# Side-chain changes in a minibinder against a Bacteroidales sigma-70 factor

A tryptophan near the target's C-terminus was the most distinctive residue of the site, touched by all three helices of the starting 64-residue minibinder. The target was an RNA polymerase sigma-70 factor from Bacteroidales, possibly a single domain of it. All structures were computer models, and the effects on binding were predicted from them, not measured.

Target sequence: MDKYSDFENLYVDYFPRLVRFVREYVISGEDAENIVQDVFEEIWKRKDGFSDNINLVAFLFTSVKNRSLNFLSRELTMKKVENAIQEEYFLSLQLKHDSLEVLDVKFADDESLEQLLHKTIDSLPERCREIFIKCKLEGRKQKDVALEMGISQNTIETQMGIAYKKIREELKDYFPLLLFLMHIWKH

Starting binder: MSSLFEVPMSMTPEEKAEVEAKVAKEAAELAAGDGDGGSSLTLFYLMLLVFVVELYALLYRRRQ

Here is the predicted structure of the unmutated complex.
Amino acid sequence: MDKYSDFENLYVDYFPRLVRFVREYVISGEDAENIVQDVFEEIWKRKDGFSDNINLVAFLFTSVKNRSLNFLSRELTMKKVENAIQEEYFLSLQLKHDSLEVLDVKFADDESLEQLLHKTIDSLPERCREIFIKCKLEGRKQKDVALEMGISQNTIETQMGIAYKKIREELKDYFPLLLFLMHIWKH
Amino acid sequence: MSSLFEVPMSMTPEEKAEVEAKVAKEAAELAAGDGDGGSSLTLFYLMLLVFVVELYALLYRRRQ
Repeated sequence: MDKYSDFENLYVDYFPRLVRFVREYVISGEDAENIVQDVFEEIWKRKDGFSDNINLVAFLFTSVKNRSLNFLSRELTMKKVENAIQEEYFLSLQLKHDSLEVLDVKFADDESLEQLLHKTIDSLPERCREIFIKCKLEGRKQKDVALEMGISQNTIETQMGIAYKKIREELKDYFPLLLFLMHIWKH
Repeated sequence: MSSLFEVPMSMTPEEKAEVEAKVAKEAAELAAGDGDGGSSLTLFYLMLLVFVVELYALLYRRRQ
């Protein structure tokens, strides 16, 4: 595999989206670009040391988060010392720092988010699982699945609610990563 | 295609529009079934939940 080509594809795909994510916290576009560029330079330097088990998206998120936090902490320290007349700006920096700091992601080197979802769906009671797969994964209309299985559409809705509750419980520690994914997807 | 995280980057415009509509609709439906379904935080978390399930569903269908 040509590692240069893989790195270039990663850069092209993620650099602009990561910059947009960082700009939610770092107002200067130049600073945001520098933060993201530093992350990609780190990936390039470590390209031979990456484990096959490392989730690259989670690495990008964590690296960008940590560098953004370091930037915000330095800004907060400087504004505190300057005794700035822009108290509104200082408060804005504090809110951005605090909101970013609470975004926490567990890394599970032995388990991916996809594997967790698969495992969670497999753990659903048989009827619940069958309904979820047919309606949600296969994309079939609830009315058609209800007719096929000989059940009411209200039963399908109840079982779908049960499935989503279980998935919510299993994925709660992953919500910050899901926020990251949704953000880069929308932008 | 190998990864759930790669799906958002490979969506067609039609797939993206469909996912956006489903996220908004289904999160609102789930929130209505929850006792505090009017909370913006609850709706937001349900949107994230529906979003990841839609990504998984798209990946599932691409592999069939």

Each round changed the parent sequence, meaning the best design up to that point. Changes, written with arrows, were always in the binder.

## Contacts across the three binder helices

Round 1 made F5→L + E26→D + L30→Y. Binder F5 had rested on target N55, V57, L113, L177 and L181, while E26 paired with target K136 and both E26 and L30 contacted target Y164. Binding was predicted to hold. L5 covered much of the same patch, D26 kept the salt bridge, and Y30 stayed on Y164, suggesting that each preserved the essential chemistry.

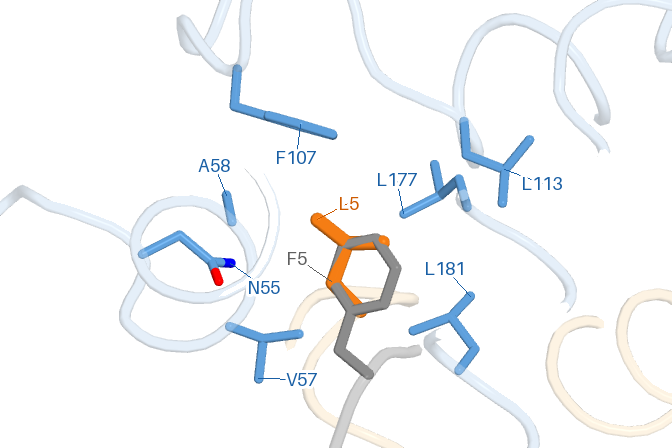
F5→L beside target V57, L113, L177 and L181, with the old side chain gray, the new one orange and target residues blue. Only one of the repeated predictions is pictured each time, with dashes for its possible hydrogen bonds; the description keeps to bonds found in a majority of the models.

Round 2 made M9→L + L49→V. Binder M9 had touched target Y14 and R17, and L49 had lain against target Y164, I167 and R168. In this mutant, predicted binding was preserved. L9 kept Y14, and V49 traded I167 for L171, so smaller aliphatic groups apparently sufficed.

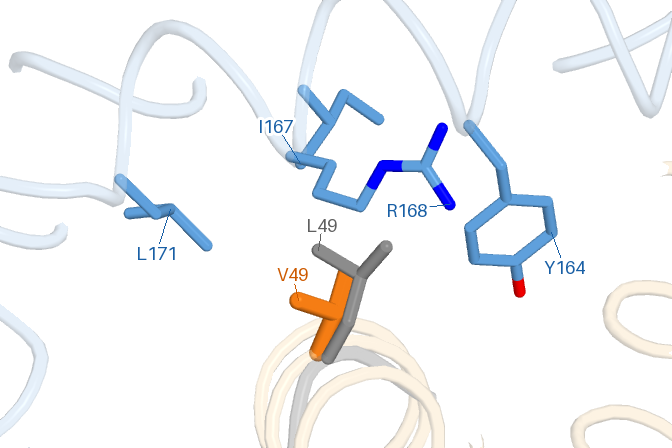
L49→V among target Y164, I167, R168 and L171.

Round 3 made V19→I + E20→Q + V52→A. Binder V19 and E20 had leaned on the tryptophan, target W185, and V52 on target L178. The variant was predicted to bind neither more nor less strongly than its parent. All three replacements kept their partners, which probably explained the tolerance.

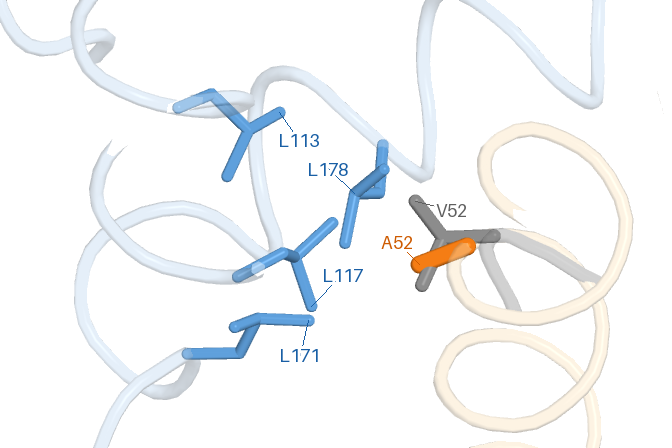
V52→A near target L113, L117, L171 and L178.

Round 4 made F5→Q + Y45→W. Binder F5 had occupied its largely nonpolar patch, whereas Y45 only grazed target F175. The modelled stability of the complex was essentially unchanged. Q5 kept target V57 and hydrogen-bonded to N55, while W45 spread over target K172, F175 and L178. Added packing may have offset lost packing, or neither position mattered much.

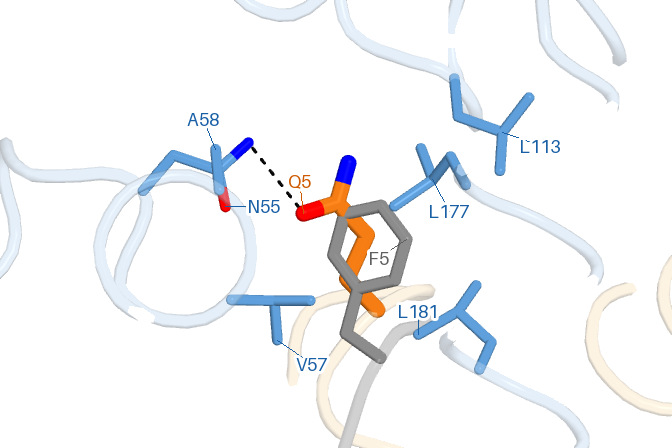
F5→Q beside target N55, V57 and the nearby leucines.

Round 5 made V53→I + Y56→F. Binder V53 had nestled among target F132, K136, Y164 and I167, and Y56 among target E114, L117, H118, I121 and L137. The binding outlook was likely neutral. Both replacements retained those neighbors, suggesting room for an extra carbon at 53 and little need for the hydroxyl at 56 in this parent.

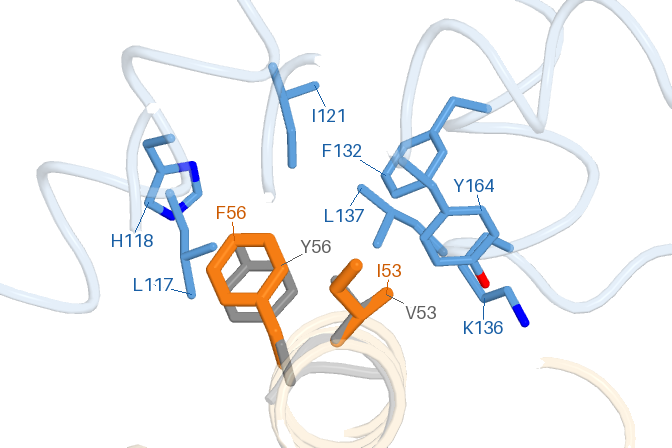
V53→I and Y56→F against target L117, H118, I121, F132, K136, L137 and Y164.

## The W185 face and its surroundings

Round 6 made L4→A + F51→L + R61→H. Binder L4 had packed against target L113 and E114, and F51 against target L181, M182 and W185. R61 had hydrogen-bonded to the backbone of target K136 and L137. Binding was predicted to worsen sharply. A4 and H61 made no stable contact, and L51 lost L181. Shortening side chains at separate anchoring points probably caused the drop, although their individual shares were unknown.

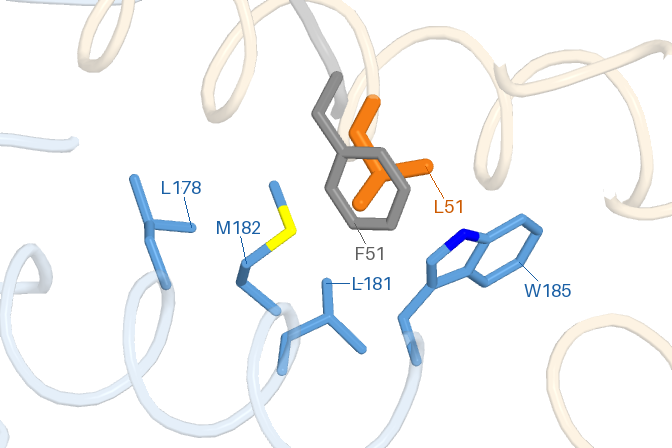
F51→L beside target L178, L181, M182 and W185.

Round 7 made P8→L + Y45→E. Binder P8 had touched target W185, and Y45 had skimmed target F175. Predicted binding was enhanced, and this mutant became the parent sequence. L8 reached target I184 as well as W185, and E45 and neighboring L49 both settled on F175. Leucine offers more nonpolar surface than proline and suits a helix better, but its contribution could not be separated from that of E45.

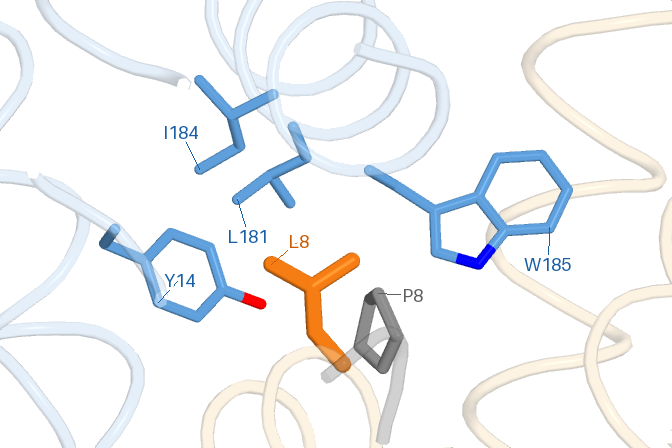
P8→L near target Y14, L181, I184 and W185.

Round 8 made F51→W, where the binder's phenylalanine had contacted target L181, M182 and W185. The variant was computed to be neither a stronger nor a weaker binder. W51 met the same residues, so the larger ring apparently fitted without adding anything useful.

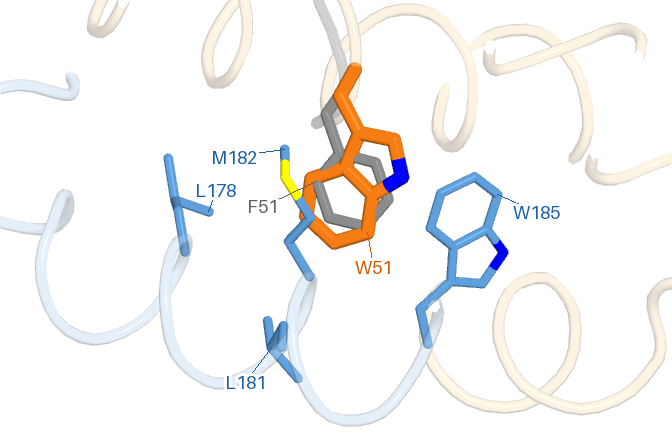
F51→W against target L178, L181, M182 and W185.

Round 9 made E6→I, at a binder position with no lasting target contact. The change left the complex's predicted stability about the same. I6 also stayed clear of the target, presumably leaving its nonpolar surface unused.

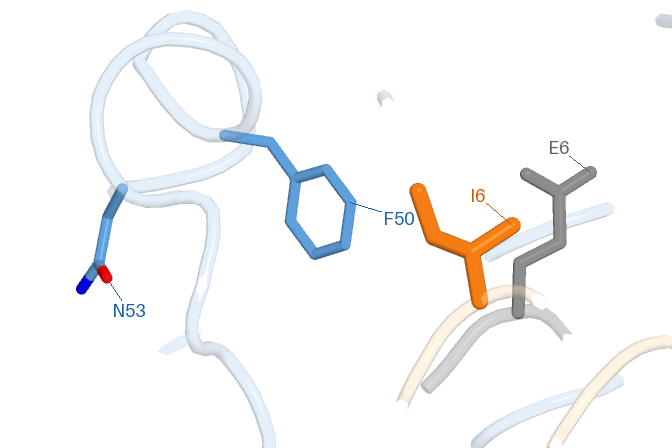
E6→I with target F50 and N53.

## The patch around K136 and Y164

Round 10 made V53→R. The binder's valine had sat against target F132, K136 and Y164. The predicted binding outlook was negative. R53 hydrogen-bonded to Y164 but placed a positive charge beside K136, which lost its salt bridge to binder E54 and its backbone hydrogen bond to binder R61. Since isoleucine had been tolerated, charge repulsion and arginine's length were the likely causes.

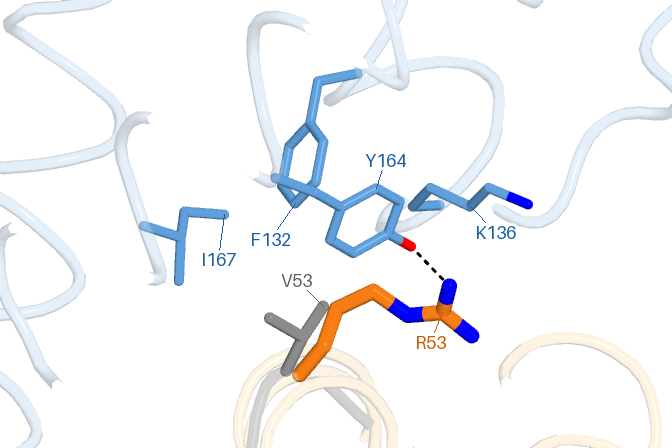
V53→R among target F132, K136, Y164 and I167.

Round 11 made E20→Q + V23→P + V50→E. Binder E20 had rested on target W185, V23 had brushed target M182, and V50 had packed against target Y164. Binding was expected to worsen greatly. E50 gained a salt bridge to target K136 and a hydrogen bond to Y164, but Q20 only grazed W185 and P23 had no stable contact. Q20 had been tolerated in round 3, making the likelier causes a proline distorting helix 2 or the cost of partly burying E50.

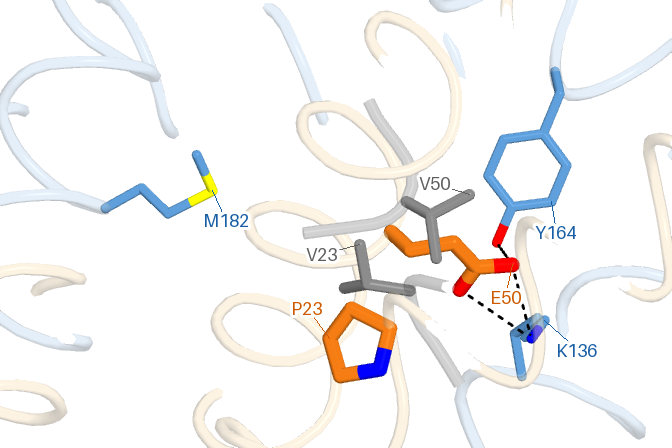
V50→E and V23→P with target K136, Y164 and M182.

Round 12 made L46→Y, replacing a binder leucine that had no consistent target contact. Predicted binding was enhanced, and the mutant became the parent sequence. Y46 only lightly touched target Y164, K165 and R168, but binder D34 gained a salt bridge to R168 and binder L49 reached target L171. The tyrosine was responsible, though its own contacts explained little, and it may have acted by settling its neighbors.

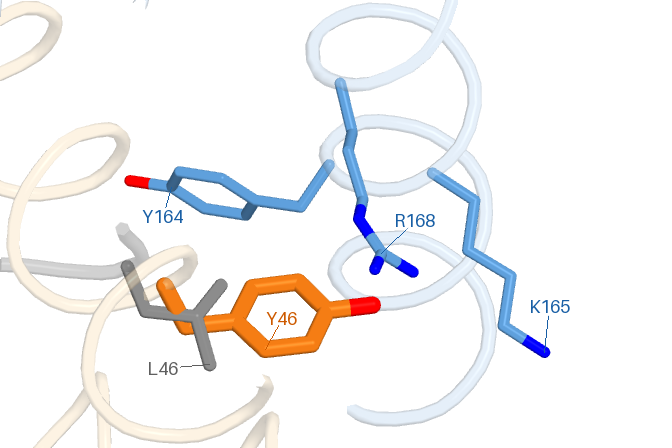
L46→Y beside target Y164, K165 and R168.

## The E114–L117 surface and neighboring contacts

Round 13 made E20→A + L30→Y + Y56→F. Binder E20 had touched target W185, and L30 target Y164. In this parent, Y56 hydrogen-bonded to target H118 besides filling its usual pocket. The variant was predicted to be the weaker binder. A20 stayed on W185, but Y30 lost contact, F56 lost the hydrogen bond and target E114, and binder D34 lost salt bridges to target K165 and R168. Y30 and F56 had each appeared in neutral rounds, so the cost may have come from A20, the combination or the altered parent.

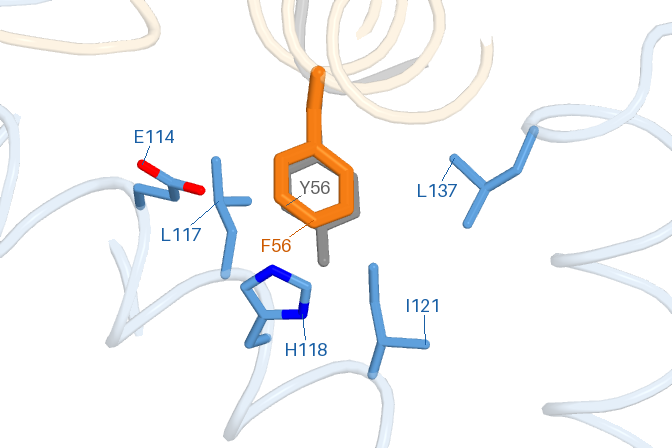
Y56→F among target E114, L117, H118, I121 and L137.

Round 14 made L30→Q + V52→Y + E54→D. Binder L30 had contacted target Y164, V52 had met target L178, and E54 had paired with target K136. The changes were predicted to destabilize the complex. Q30 and D54 kept their partners, and Y52 added target L113, L117 and L171, hydrogen-bonding to the L113 backbone. However, binder L8 lost target I184, L49 lost L171, and D34 lost R168. Alanine had been tolerated at 52, so the bulky ring may have displaced the binder, although it was not tested alone.

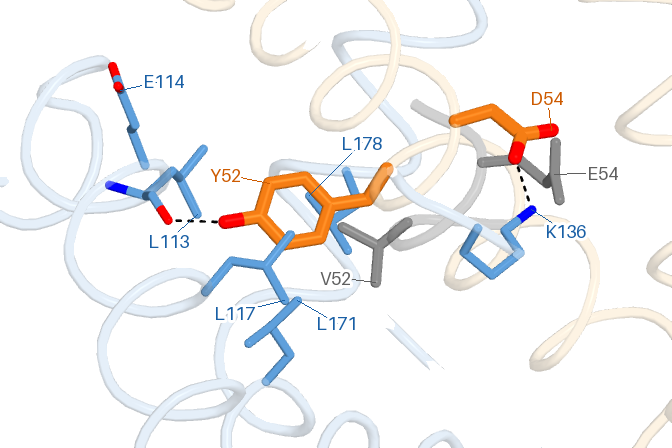
V52→Y and E54→D with target L113, E114, L117, K136, L171 and L178.

Round 15 made M1→S + K16→D + L59→M. Binder M1 had made no steady contact, K16 had grazed target W185, and L59 had lain against target E114. The predicted binding outlook was positive, and all three changes were kept. S1 remained free, M59 stayed on E114, and D16 hydrogen-bonded to W185, whose indole NH suits a carboxylate partner. Binder F5 also gained target I54 and D110, and M9 gained N53. The new hydrogen bond and the repacking of helix 1 plausibly helped, but no change was isolated.

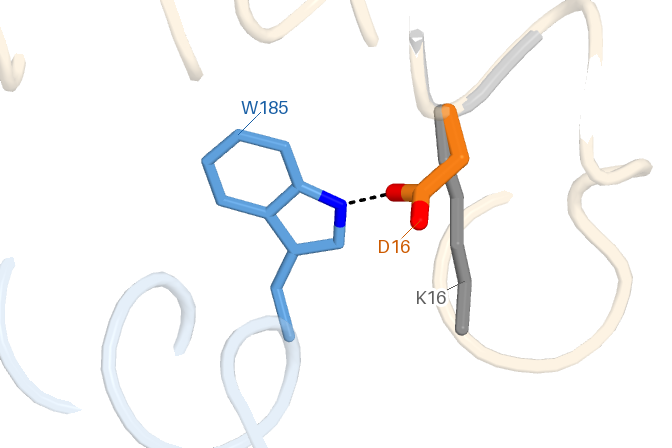
K16→D beside target W185, with the old binder laid onto the new pose.

## The whole interface

The best design came from round 15 and carried M1→S + P8→L + K16→D + Y45→E + L46→Y + L59→M. It was predicted to bind far better than the start, with a confidently modelled interface.

Final binder: SSSLFEVLMSMTPEEDAEVEAKVAKEAAELAAGDGDGGSSLTLFEYMLLVFVVELYALMYRRRQ

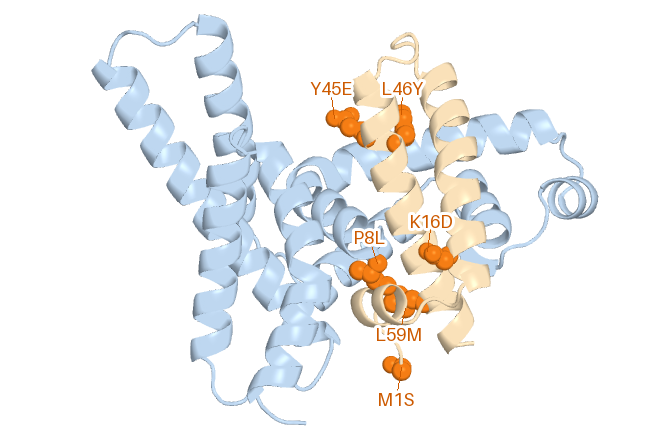
The final complex, with the target pale blue, the binder pale orange and side chains that differ from the start as orange spheres.

The predictions favored a largely nonpolar binder helix 3: aliphatic residues at 48, 49, 50 and 52, a compact hydrophobic residue at 53, and aromatics at 51 and 56. Tyrosine at 46, beside target Y164 and R168, was the only change shown to help alone. Around target W185, the favored design had leucine at 8 and aspartate at 16, though both arrived with other changes. Polar contacts bordered this core: binder E26 and E54 paired with target K136, D34 and E45 with target R168, and R63 with target E114, while R61 bonded to the target backbone.

The predictions argued most directly against arginine at 53. With less certainty, they disfavored shortening L4, F51 and R61 together, proline at 23, glutamate at 50, and a bulky ring at 52. New contacts did not ensure better predicted binding when established ones were lost elsewhere.